# Side-chain replacements in a nanobody designed against D-alanyl-D-alanine dipeptidase

The target is a D-alanyl-D-alanine dipeptidase from Actinomycetes, possibly a single domain of the full protein. Its site is a largely helical surface, bordered by loops, that mixes hydrophobic and charged residues.

Target sequence: MTVLLSDERITRIPVIERGEPMVDLCTRGISTPDRQFARESVADRLAIADAFLPAGVRLHVVEGLRPIETQHAIYRGYRAELERLHPGSSDHELDELASRFVSPVEVAPHVAGAAVDLTLIGAHGPLDLGTPIDATPEQSNGACFFDATNLSQEARTNRSLLADVLTAAGLVNYPTEWWHWSFGDRYWAHLETRDHAIYGPAGAGTAFSAARPTCSPADQAVMPGREISKARQ

Starting nanobody sequence: QVQLQESGGGLVQPGGSLRLSCAASGSDISIKSAGWYRQAPGKQREPVAISHTGLGAMYAEPVKGRFTISRDNAQNKVYLQMNSLKPEDTAVYYCWLDDADTADPSWGQGTQVTVSS

Residues are numbered sequentially along each chain, not by an antibody scheme. All structures and outcomes here are computed, not measured, with each predicted complex assessed where the two proteins meet. Each trial alters the current lead, the best binder so far, which is initially the starting nanobody.

## Trial 1: Thr102Ile

Thr102Ile, in the CDR3 loop, scores about level with the current lead and is not kept. Both residues only graze the target's Arg194, so the added hydrophobic bulk probably finds little to rest against.

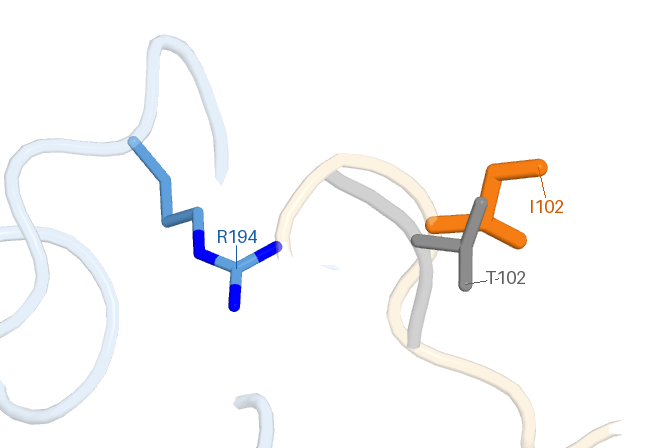
Thr102Ile is shown near the target's Arg194, with the old side chain in gray, the new one in orange and the target in blue. In every panel, a dashed line is a polar contact in that particular model; the text follows the consensus of the predictions, so the two can differ.

## Trial 2: Ser33Ala

Ser33Ala, in CDR1, is predicted to be harmless, but is not adopted. Removing the hydroxyl costs a hydrogen bond to the backbone of the target's Ala168, and the binder's Ile50 and Trp96 lose contact with the target's Ala168 and Ile48, respectively. These interactions appear dispensable here.

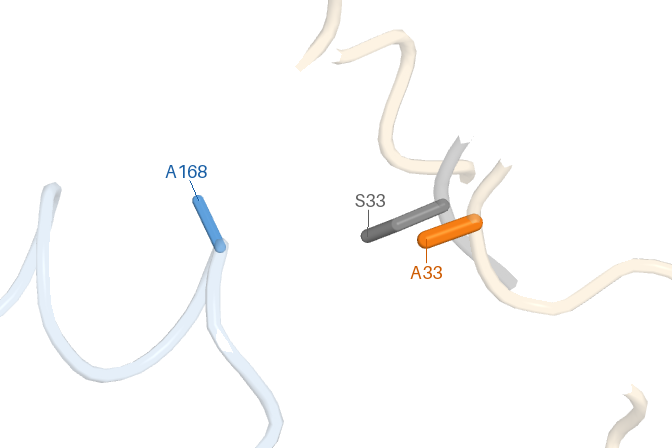
Ser33Ala is shown with the target's Ala168.

## Trial 3: Lys32Arg and Leu55Arg

Lys32Arg in CDR1 and Leu55Arg in CDR2 together bring a large predicted loss and are discarded. Position 32 exchanges a salt bridge with the target's Glu192 for a place near its like-charged Arg194. Arg55 forms a salt bridge with the target's Asp164, but lacks leucine's contact with its Ala168. CDR3 also loses interactions with the target's Arg18, Arg45 and Phe183. Repulsion and poorer packing may both contribute, though neither replacement can be singled out.

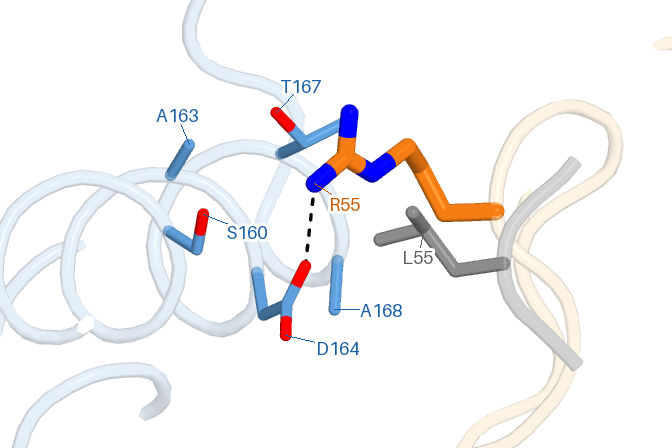
Leu55Arg is shown with target residues including Asp164, Thr167 and Ala168.

## Trial 4: Ile50Thr and Ala103Leu

Combining Ile50Thr in CDR2 with Ala103Leu in CDR3 scores far below the current lead, which stands. Beforehand, Ile50 lies against the target's Phe52 and Ala168, while Ala103 touches the target's Phe183 and makes a backbone hydrogen bond to its Arg45. The variant cannot be placed reliably on the target, so lost hydrophobic contact at position 50 and crowding at 103 remain conjectures.

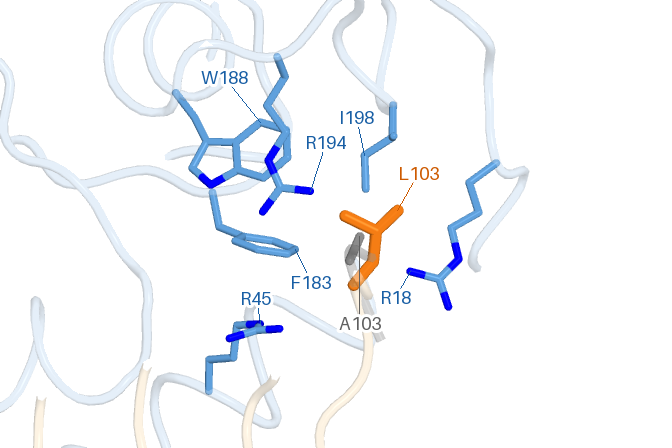
Ala103Leu is shown among target residues including Arg45, Phe183 and Trp188.

## Trial 5: Pro105Leu

Pro105Leu, in CDR3, is predicted to stabilize the complex, and the variant becomes the current lead. Proline scarcely reaches the target's Arg45, whereas leucine nestles against Asp44, Arg45 and Ile48 on that helix. The binder also gains backbone hydrogen bonds from Asp101 to the target's Arg194 and from Ala103 to the target's Arg18. Its Trp107 meets the target's Ile48, and its Asp104 no longer sits near the target's like-charged Glu20. Leucine plausibly covers more nonpolar surface, while removing the proline ring may let the loop settle.

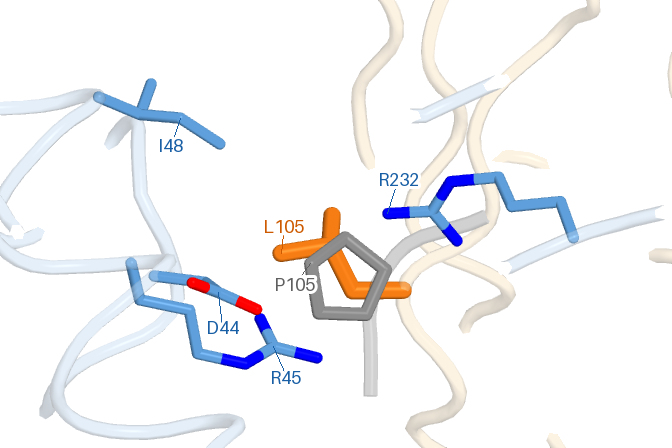
Pro105Leu is shown near the target's Asp44, Arg45 and Ile48, with the old binder superimposed on the new pose.

## Trial 6: Leu105Phe

Leu105Phe is predicted to destabilize the complex, so leucine stays. Phenylalanine still contacts the target's Arg45 and Ile48, but not Asp44. The binder's Ser33 also loses its hydrogen bond, and its Trp107 leaves the target's Ile48. A branched aliphatic side chain seems to fit this surface better than a broad, rigid ring.

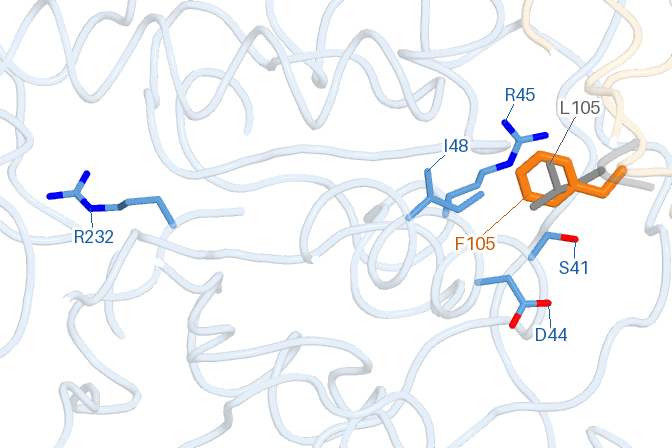
Leu105Phe is shown beside target residues including Asp44, Arg45 and Ile48.

## Trial 7: Asp101Ile and Asp104Glu

The CDR3 pair Asp101Ile and Asp104Glu yields a predicted gain, and both join Leu105 in the current lead. Position 101 keeps its backbone hydrogen bond to the target's Arg194. Glu104 only brushes the target's Arg18 and Arg45, giving up aspartate's salt bridge to Arg18, and the binder's Trp107 loses contact with the target's Ile48. These contacts do not explain the gain, and neither replacement can be credited alone.

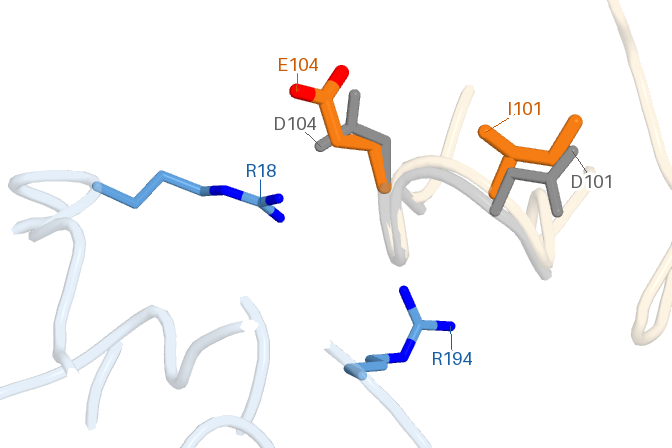
Asp101Ile and Asp104Glu are shown with the target's Arg18 and Arg194.

## Trial 8: Lys32Ala and Ala103Trp

Lys32Ala with Ala103Trp is predicted to be very harmful and is rejected. Alanine at position 32 cannot maintain the salt bridge to the target's Glu192. Trp103 keeps contact with the target's Arg45, Phe183 and Trp188 and reaches its Arg194, but backbone hydrogen bonds from position 103 to the target's Arg18 and from Ile101 to the target's Arg194 disappear. The missing charge, the bulky indole or both could be responsible.

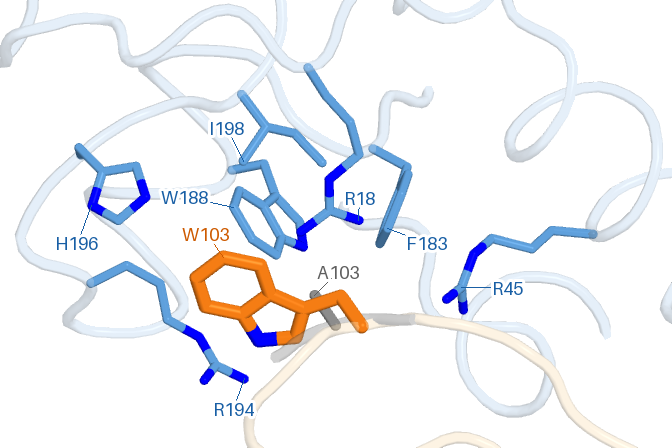
Ala103Trp is shown among target residues including Phe183, Trp188 and Arg194.

## Trial 9: Ala57Pro

Ala57Pro, in CDR2, is predicted to be neutral, leaving the current lead unchanged. Neither residue makes a persistent contact with the target, and the loop apparently accommodates proline's restricted backbone.

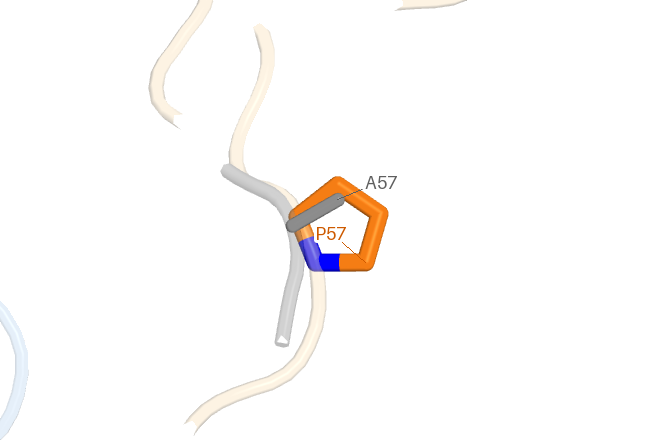
Ala57Pro is shown with no target residue close enough to draw.

## Trial 10: Ala100Pro

Ala100Pro, in CDR3, scores below the current lead and is dropped. The alanine backbone hydrogen-bonds to the target's Arg194, whereas proline makes only glancing contact. Its ring may hold the backbone in a shape unsuited to that bond.

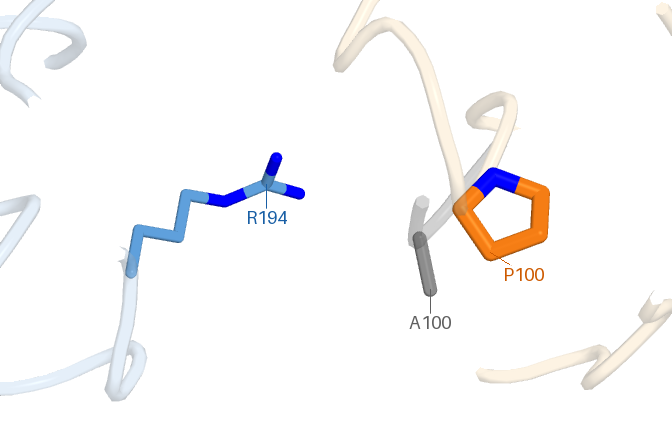
Ala100Pro is shown beside the target's Arg194.

## Trial 11: Thr102Ser

Thr102Ser brings no appreciable predicted change and is not carried forward. In the current lead, Thr102 makes a backbone hydrogen bond to the target's Arg18. Serine preserves it, and the binder's Trp107 regains contact with the target's Ile48. Together with the earlier isoleucine result, this suggests that the side chain at 102 matters little.

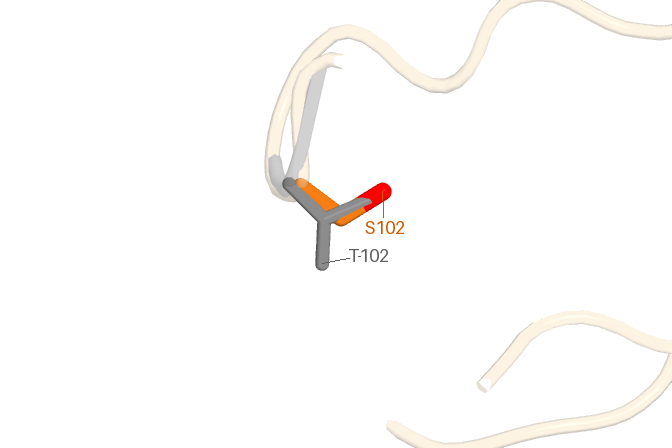
Thr102Ser is shown in close-up, without target residues.

## Trial 12: Leu55Trp

Leu55Trp scores on a par with the current lead, which retains leucine. Both side chains rest on the target's Asp164 and Ala168, and tryptophan replaces packing against its Thr167 with a hydrogen bond. This patch seems to have room for a larger residue without rewarding it.

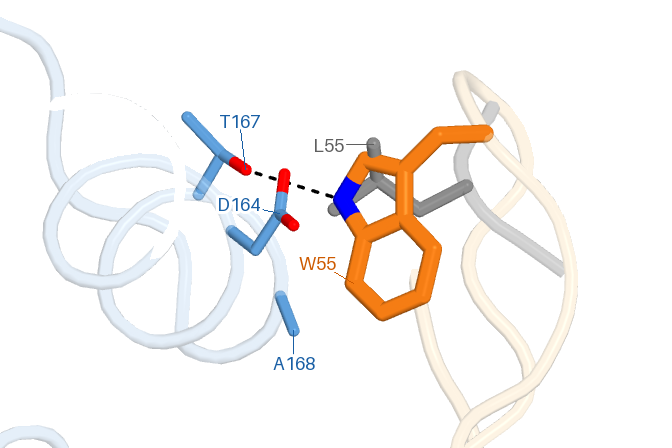
Leu55Trp is shown with the target's Asp164, Thr167 and Ala168.

## Trial 13: Asp99Asn and Thr102Ser

Asp99Asn and Thr102Ser, both in CDR3, are together predicted to be harmless, though neither is adopted. Position 99 has no lasting target contact with or without its charge, and Ser102 maintains the backbone bond to the target's Arg18, which probably accounts for the tolerance.

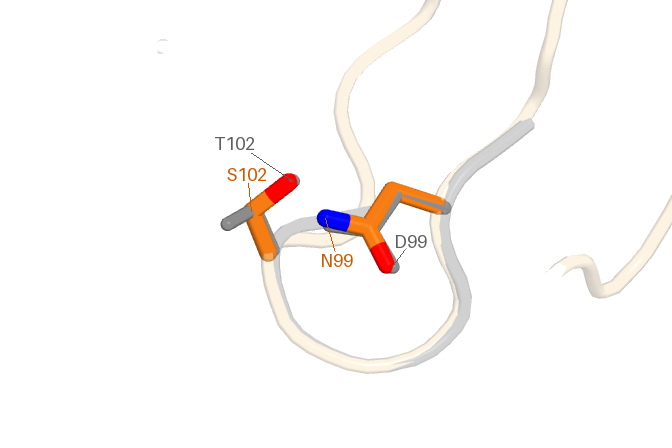
Asp99Asn and Thr102Ser are shown with no target residue near enough to draw.

## Trial 14: Ala57Pro and Thr102Ser

Pairing Ala57Pro with Thr102Ser gives neither a predicted gain nor a loss, and the current lead stands. Pro57 remains disengaged, and Ser102 keeps the bond to the target's Arg18. The binder's Met58 gains contact with the target's Asp164 and Ala168, and its Trp107 with the target's Ile48, so additional contacts need not improve a design.

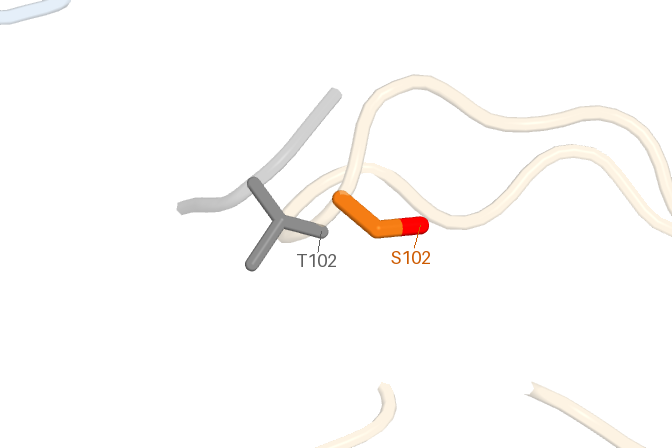
Thr102Ser is shown in this paired variant, without target residues.

## Trial 15: Asp98Lys and Ala103Gly

Asp98Lys and Ala103Gly, both in CDR3, are jointly predicted to destabilize the complex severely and are discarded. In the current lead, Asp98 forms a salt bridge with the target's Arg45, while Ala103 bonds to the target's Arg18 and Arg45 and sits against its Phe183 and Trp188. The variant's placement is too uncertain to assign contacts. Lysine could repel Arg45, and glycine could sacrifice packing and loosen the loop, but their effects cannot be separated.

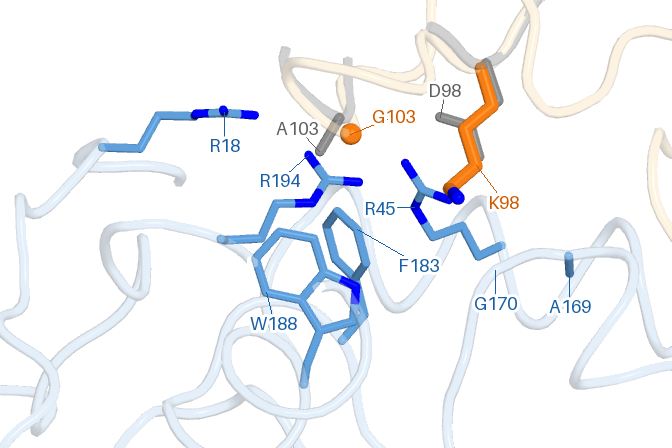
Asp98Lys and Ala103Gly are shown among target residues including Arg18, Arg45, Phe183 and Trp188.

## Trial 16: Asp98Gln

Asp98Gln produces a predicted loss, so aspartate is retained. The salt bridge to the target's Arg45 becomes a hydrogen bond, and the binder's Ala103 loses its backbone bond to the target's Arg18. A short, negatively charged side chain appears to suit Arg45 better than a longer, neutral amide.

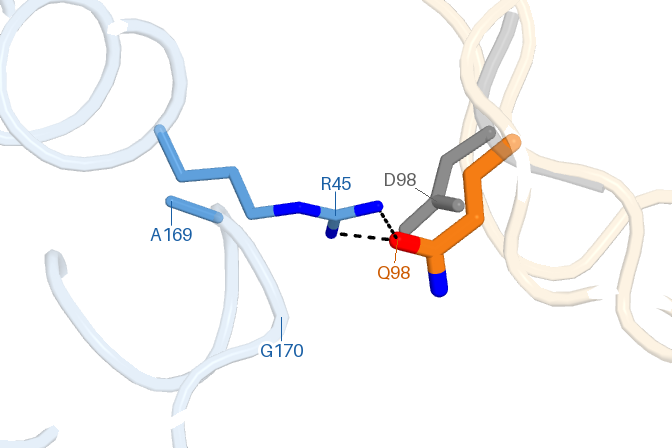
Asp98Gln is shown with the target's Arg45, Ala169 and Gly170.

## The resulting design: Asp101Ile, Asp104Glu and Pro105Leu

The best design carries Pro105Leu from trial 5 and Asp101Ile and Asp104Glu from trial 7. It scores far above the starting nanobody, and its interface is predicted with confidence.

Final sequence: QVQLQESGGGLVQPGGSLRLSCAASGSDISIKSAGWYRQAPGKQREPVAISHTGLGAMYAEPVKGRFTISRDNAQNKVYLQMNSLKPEDTAVYYCWLDDAITAELSWGQGTQVTVSS

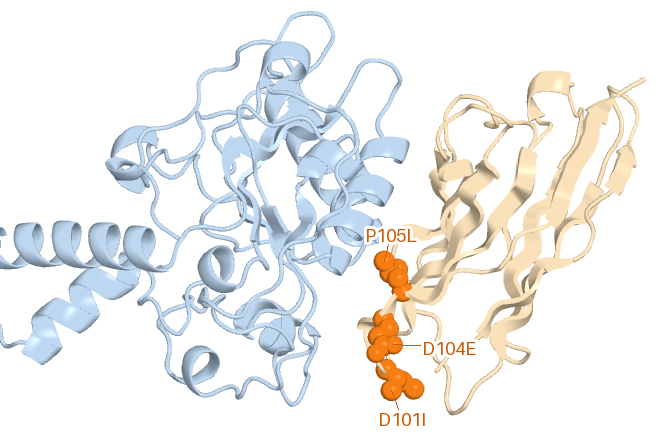
The final complex is shown with the target in pale blue, the binder in pale orange and the replaced side chains as orange spheres.

## What the predictions favor

The predictions favor a binder that covers the target's hydrophobic helical surface while CDR3 engages its arginines. In the final model, the binder's Tyr37, Pro47, Ile50, Met58 and Trp96 cover the patch formed by the target's Ile48, Ala51, Phe52, Val165 and Ala168. The binder's His52 and Leu55 adjoin the target's Thr167, with tryptophan an acceptable alternative at 55.

The clearest preferences are for leucine at binder position 105, against the target's Arg45 and Ile48, and aspartate at 98, paired with that same arginine. Binder residues 100 to 103 offer their backbone to the target's Arg18, Arg45 and Arg194, so loop shape probably matters. Ile101 and Glu104 are favored as a pair, while positions 33, 57, 99 and 102 tolerate the replacements tried.

The predictions argue against proline at binder positions 100 and 105, phenylalanine at 105 and loss of the negative charge at 98. Keeping Lys32 for the target's Glu192, hydrophobic Ile50 for its Phe52 and small Ala103 for its Phe183 and Trp188 also looks prudent, although the large predicted losses at these positions all come from paired replacements.